User: Which surface does this nanobody cover on its target, an ANR family transcriptional regulator from Serratia?

Target: MKNIPYSEATQRAIQHEKAEEFGQAATFWRIAESFAVKPVNQDWAATRAELCEKRHSLTERRALLQESASERAKEAAKTKAKKKMAEALQSHMNKSTSEEA

Starting nanobody: QVQLQESGGGLVQPGGSLTLSCAASGYTSSIYIVGWFRQAPGKENEGVAAISISDGVTTYADSVKGRFTISRDNAKDTVYLRMNSLKPEDTAIYYCASLSRIRRRGRRIKYWGQGTQVTVSS

Folding the sequences together gives this model.
Amino acid sequence: MKNIPYSEATQRAIQHEKAEEFGQAATFWRIAESFAVKPVNQDWAATRAELCEKRHSLTERRALLQESASERAKEAAKTKAKKKMAEALQSHMNKSTSEEA
Amino acid sequence: QVQLQESGGGLVQPGGSLTLSCAASGYTSSIYIVGWFRQAPGKENEGVAAISISDGVTTYADSVKGRFTISRDNAKDTVYLRMNSLKPEDTAIYYCASLSRIRRRGRRIKYWGQGTQVTVSS
């Protein structure tokens, strides 16, 4: 007879892996690890959980780096826009003065 | 080490309800997952429900979904199994078990309770 809760937990873990939801996948692999009766199944689920935890950590780190880069790009664009506006204003001022002369 | 003690088992009529408790003591900070298992006469041990201590995620065997609810009270180091709409097929010895964060020979340690009998009969 199948260990249905082990199989169900692994199926949910795989579904989350396919959706790249590695934090949730890792949790379901740990649940599968806890339901495992055979040592080989416990070891397999533990290995999958560790892989998903690593993938989750990398995903979180990448998102943080992208957010930081996005903030720097946003500030650089804001500074560039201010500089461009100031240059345009100065150019307008210089042009007006020259035309009066 | 962790000790687990089940309570709340008994005799109940079909359609009735029981709540099982699993009280943990000892090095309870090492507990990772708590699960309920059951063994009916002539059947293999079957997992029933589990809860992850860190994030509260739960799972259930198909045979008990919608009828059983696993929950925890971290202040008391206690996990509960609320069993509603009980059927004769739910008759079994119910065990709680915990998966530890601590490893022994590369494998996480499991601790088991002694079990509590649930009998559902008319």
């Amino acid at each position: 007879m199948k260990n249905i809760p082990y199989s169900e937990a692994t199926q949910r873990a795989i579904q989350h892996e396919k959706a790249e939801e590695f934090g949730q996948a890792a949790t379901f692999w740990r649940i599968a690890e806890s339901f495992a009766v055979k040592p080989v199944n416990q070891d397999w689920a533990a290995t999958r959980a560790e892989l998903c935890e690593k993938r989750h950590s990398l995903t979180e780190r990448r998102a943080l780096l992208q957010e930081s880069a996005s903030e720097r790009a946003k500030e650089a664009a804001k500074t560039k826009a201010k500089k461009k506006m100031a240059e345009a204003l100065q150019s307008h001022m210089n042009k007006s003065t020259s035309e009066e002369a | 080490q962790v000790q687990l003690q089940e309570s709340g088992g008994g005799l109940v009529q079909p359609g009735g309800s029981l709540t099982l408790s699993c009280a943990a003591s000892g090095y309870t900070s090492s507990i990772y997952i708590v699960g309920w298992f059951r063994q009916a006469p002539g059947k293999e041990n079957e997992g029933v429900a589990a809860i992850s201590i860190s994030d509260g995620v739960t799972t259930y065997a198909d045979s008990v979904k919608g009828r059983f609810t696993i929950s925890r009270d971290n202040a008391k180091d206690t996990v509960y199994l609320r069993m509603n709409s009980l059927k004769p097929e739910d008759t079994a010895i119910y065990y709680c078990a915990s998966l530890s964060r601590i490893r022994r020979r590369g494998r996480r340690i499991k601790y088991w309770g002694q079990g509590t009998q649930v009998t559902v009969s008319s």

Expert: It covers a mostly helical face, where target F28, I31 and F35 offer hydrophobic surface among charged residues such as R30, E33 and D43. All structures and binding outcomes here are computed predictions, not measurements. Numbering runs sequentially along each chain, not by an antibody scheme.

User: Is binding gained or reduced with Y32N and I33V in the binder?

Expert: Gained, by prediction, so this candidate becomes the working design. In CDR1, Y32 hydrogen-bonds to target R30 and E53, whereas asparagine only grazes R30. Valine keeps isoleucine's packing against target R30 and S34. Binder R108 also loses its salt bridge to target E33, so the contacts don't explain the gain.

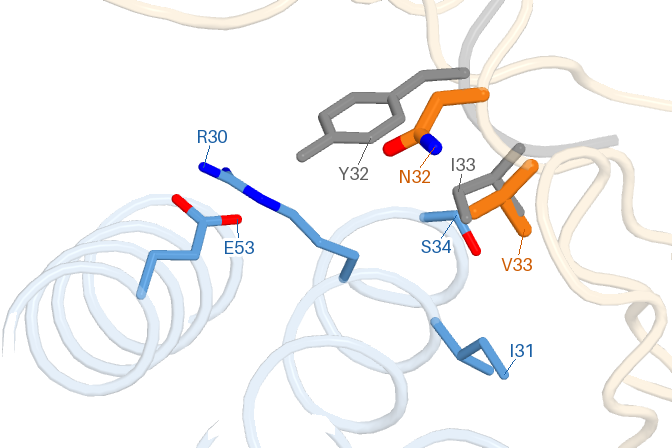
Y32N and I33V by target R30, S34 and E53, with old side chains gray, new ones orange and target residues blue. Here and below, any dashes link polar atoms that lie close in one sampled model; the text goes by what most predictions agree on, which may be fewer bonds.

User: How would N32Y, L99A, R107G and R108T change the interaction?

Expert: They would likely weaken it, and no reliable pose emerges. In CDR3, L99 rests on target E33 and S34, R107 pairs with target D43, and R108 lies against target R30. Shortening all three may remove too much support.

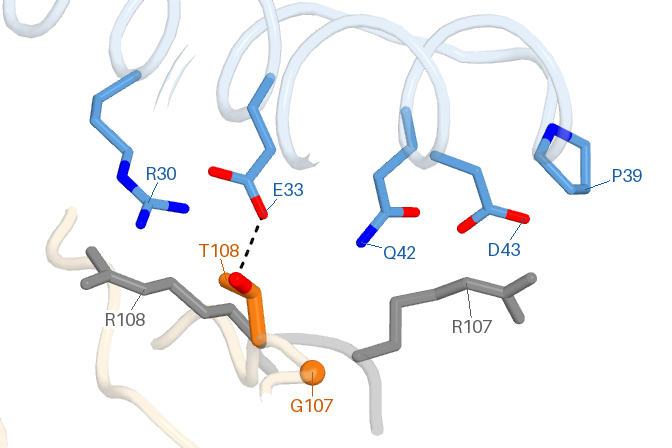
R107G and R108T near target R30, Q42 and D43.

User: What happens when the binder carries N32Y, V33L, V57W and K110R?

Expert: Predicted binding deteriorates sharply, leaving the placement uncertain. Binder K110 hydrogen-bonds to the backbone of target S34 and A36, a geometry arginine may not reproduce, though the other enlarged side chains could also be responsible.

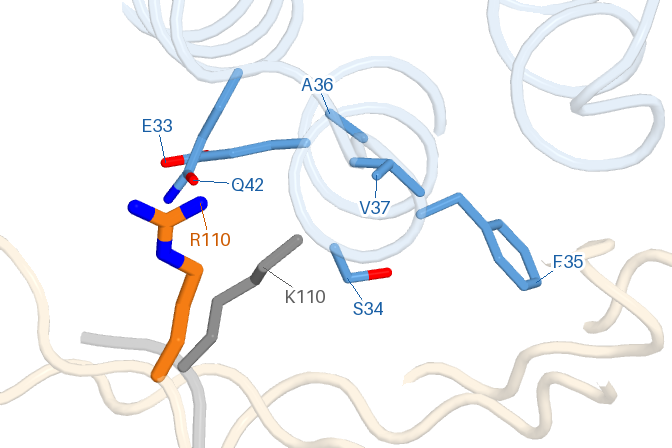
K110R, overlaid on the working design's pose, near target S34 and A36.

User: Good or bad for binding: V33T, D55R, V57L and L99E?

Expert: Very bad, as modelled, with no dependable pose. L99E would put a negative charge beside target E33, while V33T makes a packing residue more polar. Either could contribute.

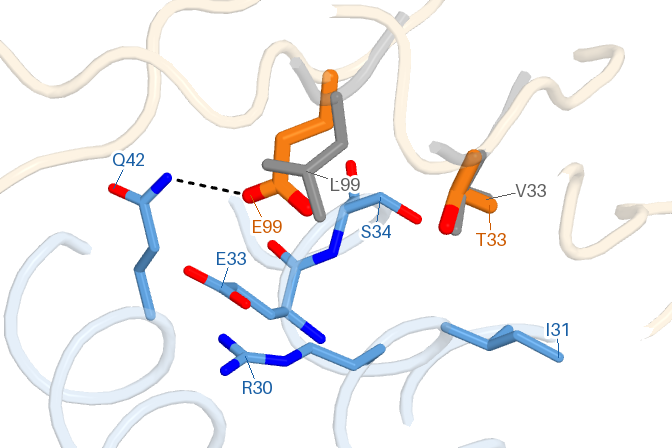
L99E and V33T beside target R30, E33 and S34.

User: What's the binding outcome of S52G and D55Q?

Expert: A large predicted reduction, without a trustworthy pose. In CDR2, D55 hydrogen-bonds to target T27, which binder S52 just brushes. Glutamine may disturb that bond, and glycine may loosen the loop.

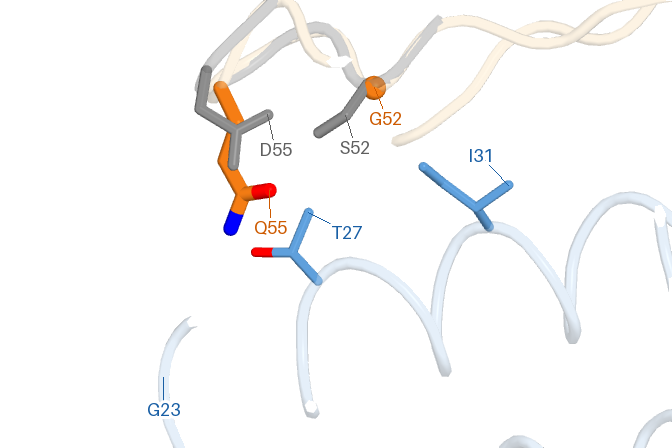
S52G and D55Q, overlaid on the working design's pose, near target G23, T27 and I31.

User: If the V57L and S100T variant were made, would it lose grip?

Expert: No, its predicted grip would tighten greatly, and both substitutions carry forward. Leucine keeps valine's packing against target T27 and F28 and also reaches Q24. Binder position 100 makes no lasting contact either way, so the longer hydrophobic side chain is the likelier cause, though it isn't tested alone.

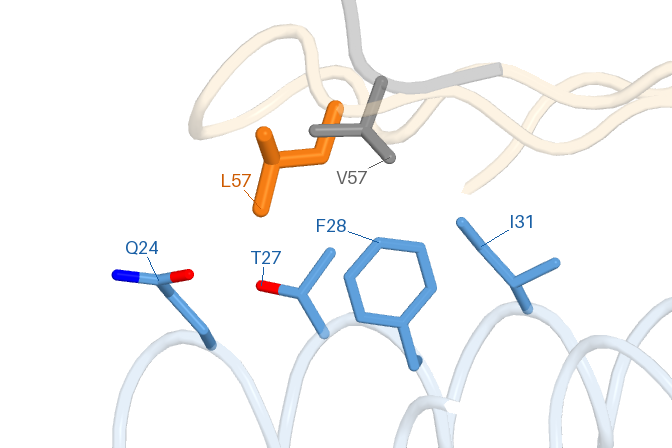
V57L against target Q24, T27 and F28.

User: Is binding gained or reduced with A50V, T58F, L99Y and R107N?

Expert: Greatly reduced in the prediction, with no clear pose. Binder A50 sits against target F35, and binder L99 against target E33 and S34, so larger residues may crowd both spots. Asparagine also cannot keep the salt bridge to target D43.

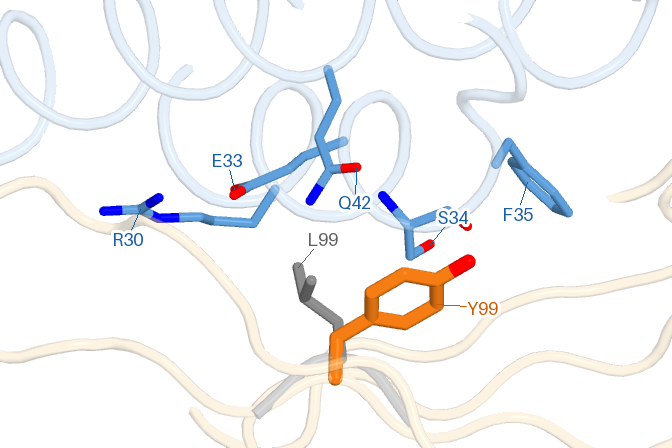
L99Y, overlaid on the working design's pose, near target E33 and S34.

User: How would V33M and K110T change the interaction?

Expert: They are expected to weaken it severely, and the pose is unresolved. Binder V33 nestles against target R30, I31 and S34, where methionine may be too long. Threonine is probably too short for lysine's bonds to the target backbone.

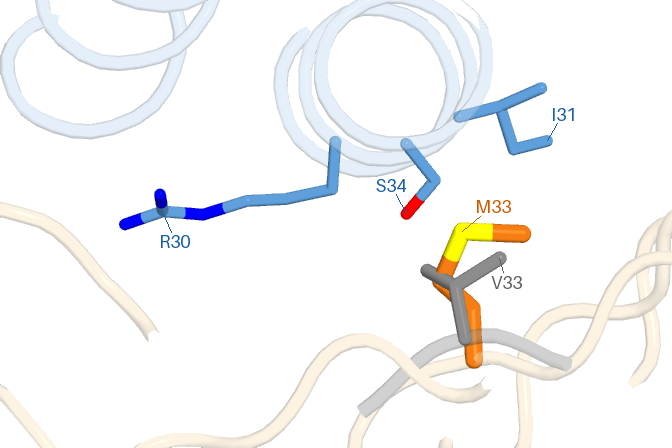
V33M beside target R30, I31 and S34.

User: What happens when the binder carries L99V and R108F?

Expert: Modelled binding deteriorates greatly, with no reliable placement. Phenylalanine removes a positive charge near target R30, which might seem helpful, but its side chain cannot hydrogen-bond. Valine may fall short of leucine's reach to target E33 and S34.

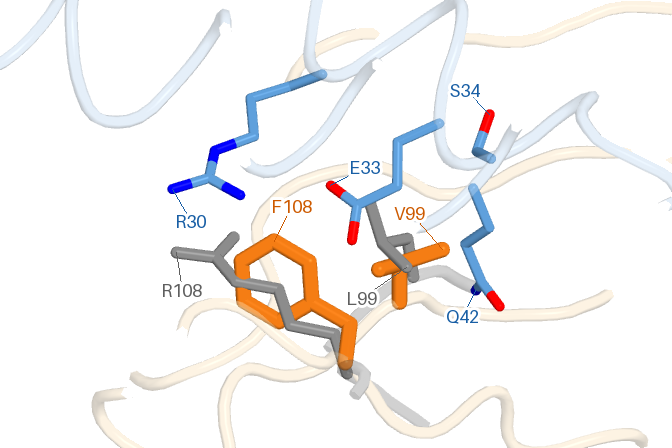
L99V and R108F near target R30, E33 and S34.

User: Good or bad for binding: D55E, T58D, R103Y and R108K?

Expert: Very bad, by prediction, and the pose is doubtful. R103Y gives up a salt bridge to target E50, and D55E lengthens a side chain already bonded to target T27. The individual effects can't be separated.

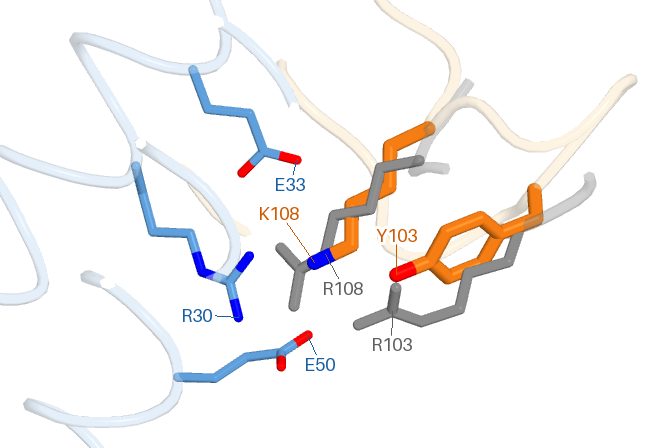
R103Y and R108K near target R30, E33 and E50.

User: What's the binding outcome of N32V, S54R, I102V and R108Y?

Expert: A predicted improvement, and all four join the working design. Valine packs against target R30, which asparagine only grazes. Unlike serine, R54 hydrogen-bonds to target T27 and the G23 backbone. Y108 replaces a like-charge encounter with a hydrogen bond to target R30, and its backbone bond shifts from target Q42 to E33. Binder position 102 has no steady contact, and R103 loses its salt bridge to target E50. No single substitution can take the credit.

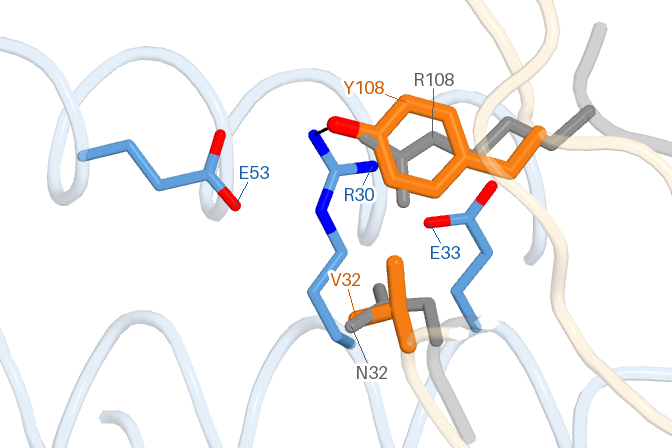
N32V and R108Y around target R30, E33 and E53.

User: How would L57K and R104Y change the interaction?

Expert: They would weaken it, as modelled. Lysine still lies on target T27 and F28 but misses Q24, and tyrosine loses arginine's faint touch on target E50. Binder R103 regains its salt bridge, but R107 lets go of target Q42 and binder Y108 loses its backbone bond, which may outweigh that.

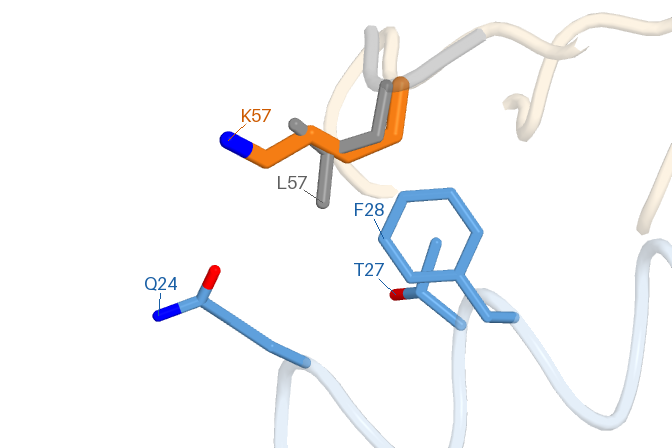
L57K beside target Q24, T27 and F28.

User: What happens when the binder carries L99M and R105K?

Expert: Predicted binding falls steeply, with no convincing pose, although both changes are conservative. Binder R105 only skims target E50, so suspicion falls on losing leucine's branched shape against target R30, E33 and S34.

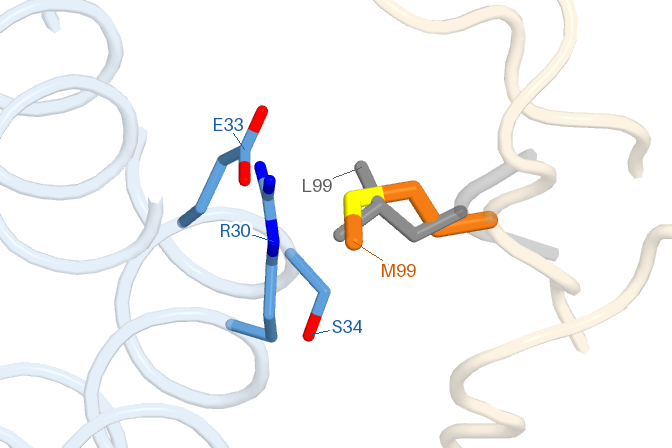
L99M near target R30, E33 and S34.

User: Good or bad for binding: L99Q and R107F?

Expert: Very bad, as computed, and the placement is unclear. Glutamine makes a packing position polar, while phenylalanine cannot supply arginine's salt bridge to target D43 or its hydrogen bond to Q42. Both plausibly hurt.

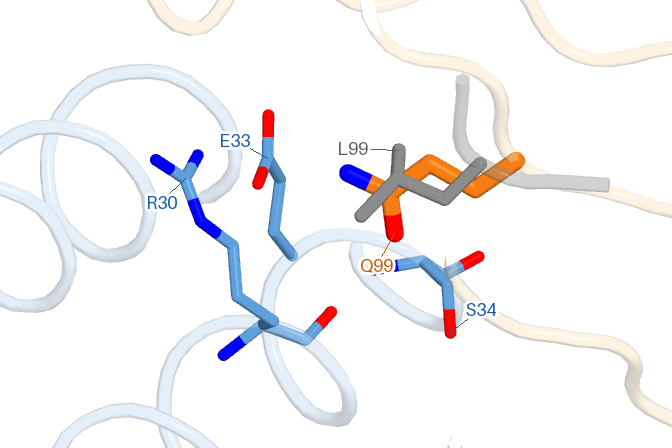
L99Q beside target R30, E33 and S34.

User: What's the binding outcome of S52V, T59E, L99R and R105S?

Expert: A large predicted reduction, with no credible pose. Binder T59 lies against target E8 and F35, so glutamate may be repelled by E8. Arginine at binder position 99 may likewise be repelled by target R30.

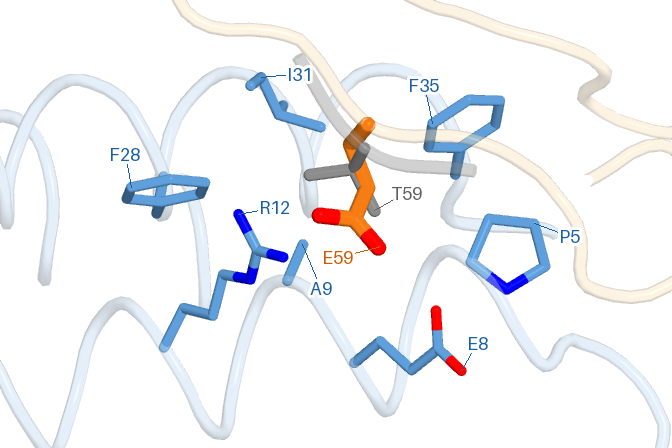
T59E near target E8, R12 and F35.

User: If the V32F and T58D variant were made, would it lose grip?

Expert: Yes, its predicted grip would loosen. Phenylalanine loses valine's packing against target R30, while D58 keeps the backbone hydrogen bond to target R12. Binder R107 also loses its bonds to target Q42 and D43, which may add to the cost.

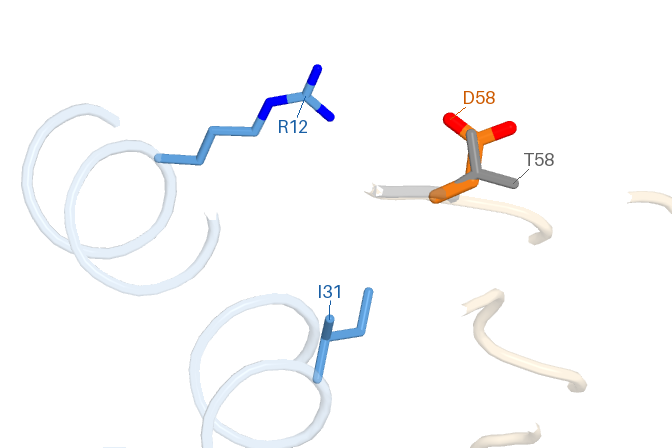
T58D near target R12 and I31.

User: Which candidate is best overall?

Expert: The one carrying Y32V, I33V, S54R, V57L, S100T, I102V and R108Y relative to the start. It is predicted to bind far better than the starting nanobody, with a confidently modelled interface.

Its sequence: QVQLQESGGGLVQPGGSLTLSCAASGYTSSIVVVGWFRQAPGKENEGVAAISIRDGLTTYADSVKGRFTISRDNAKDTVYLRMNSLKPEDTAIYYCASLTRVRRRGRYIKYWGQGTQVTVSS

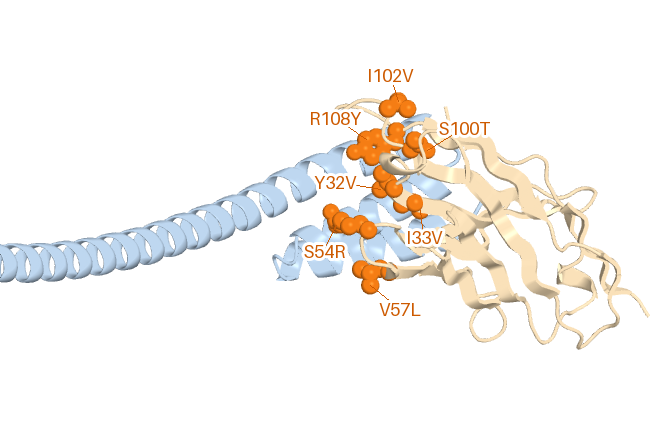
The whole final complex, with the target pale blue, the binder pale orange and side chains that differ from the start as orange spheres.

User: What does this target want from a binder?

Expert: The predictions favor modest hydrophobic side chains against its helices: valines at binder positions 32 and 33 by target R30, leucine at 57 across target Q24, T27 and F28, and leucine at 99 against target R30, E33 and S34. Binder F37, A50 and T59 cover target F35.

Around these, they favor polar anchors: binder R54 and D55 for target T27, binder R107 for target Q42 and D43, binder Y108 for target R30, and binder K110 for the target backbone at S34 and A36.

Because substitutions come in groups, each preference is an inference. Still, every candidate that replaces binder D55, L99, R107 or K110 fares worse. The predictions also discourage aromatic rings at binder position 32, lysine or tryptophan at 57, and new charges facing like charges on the target.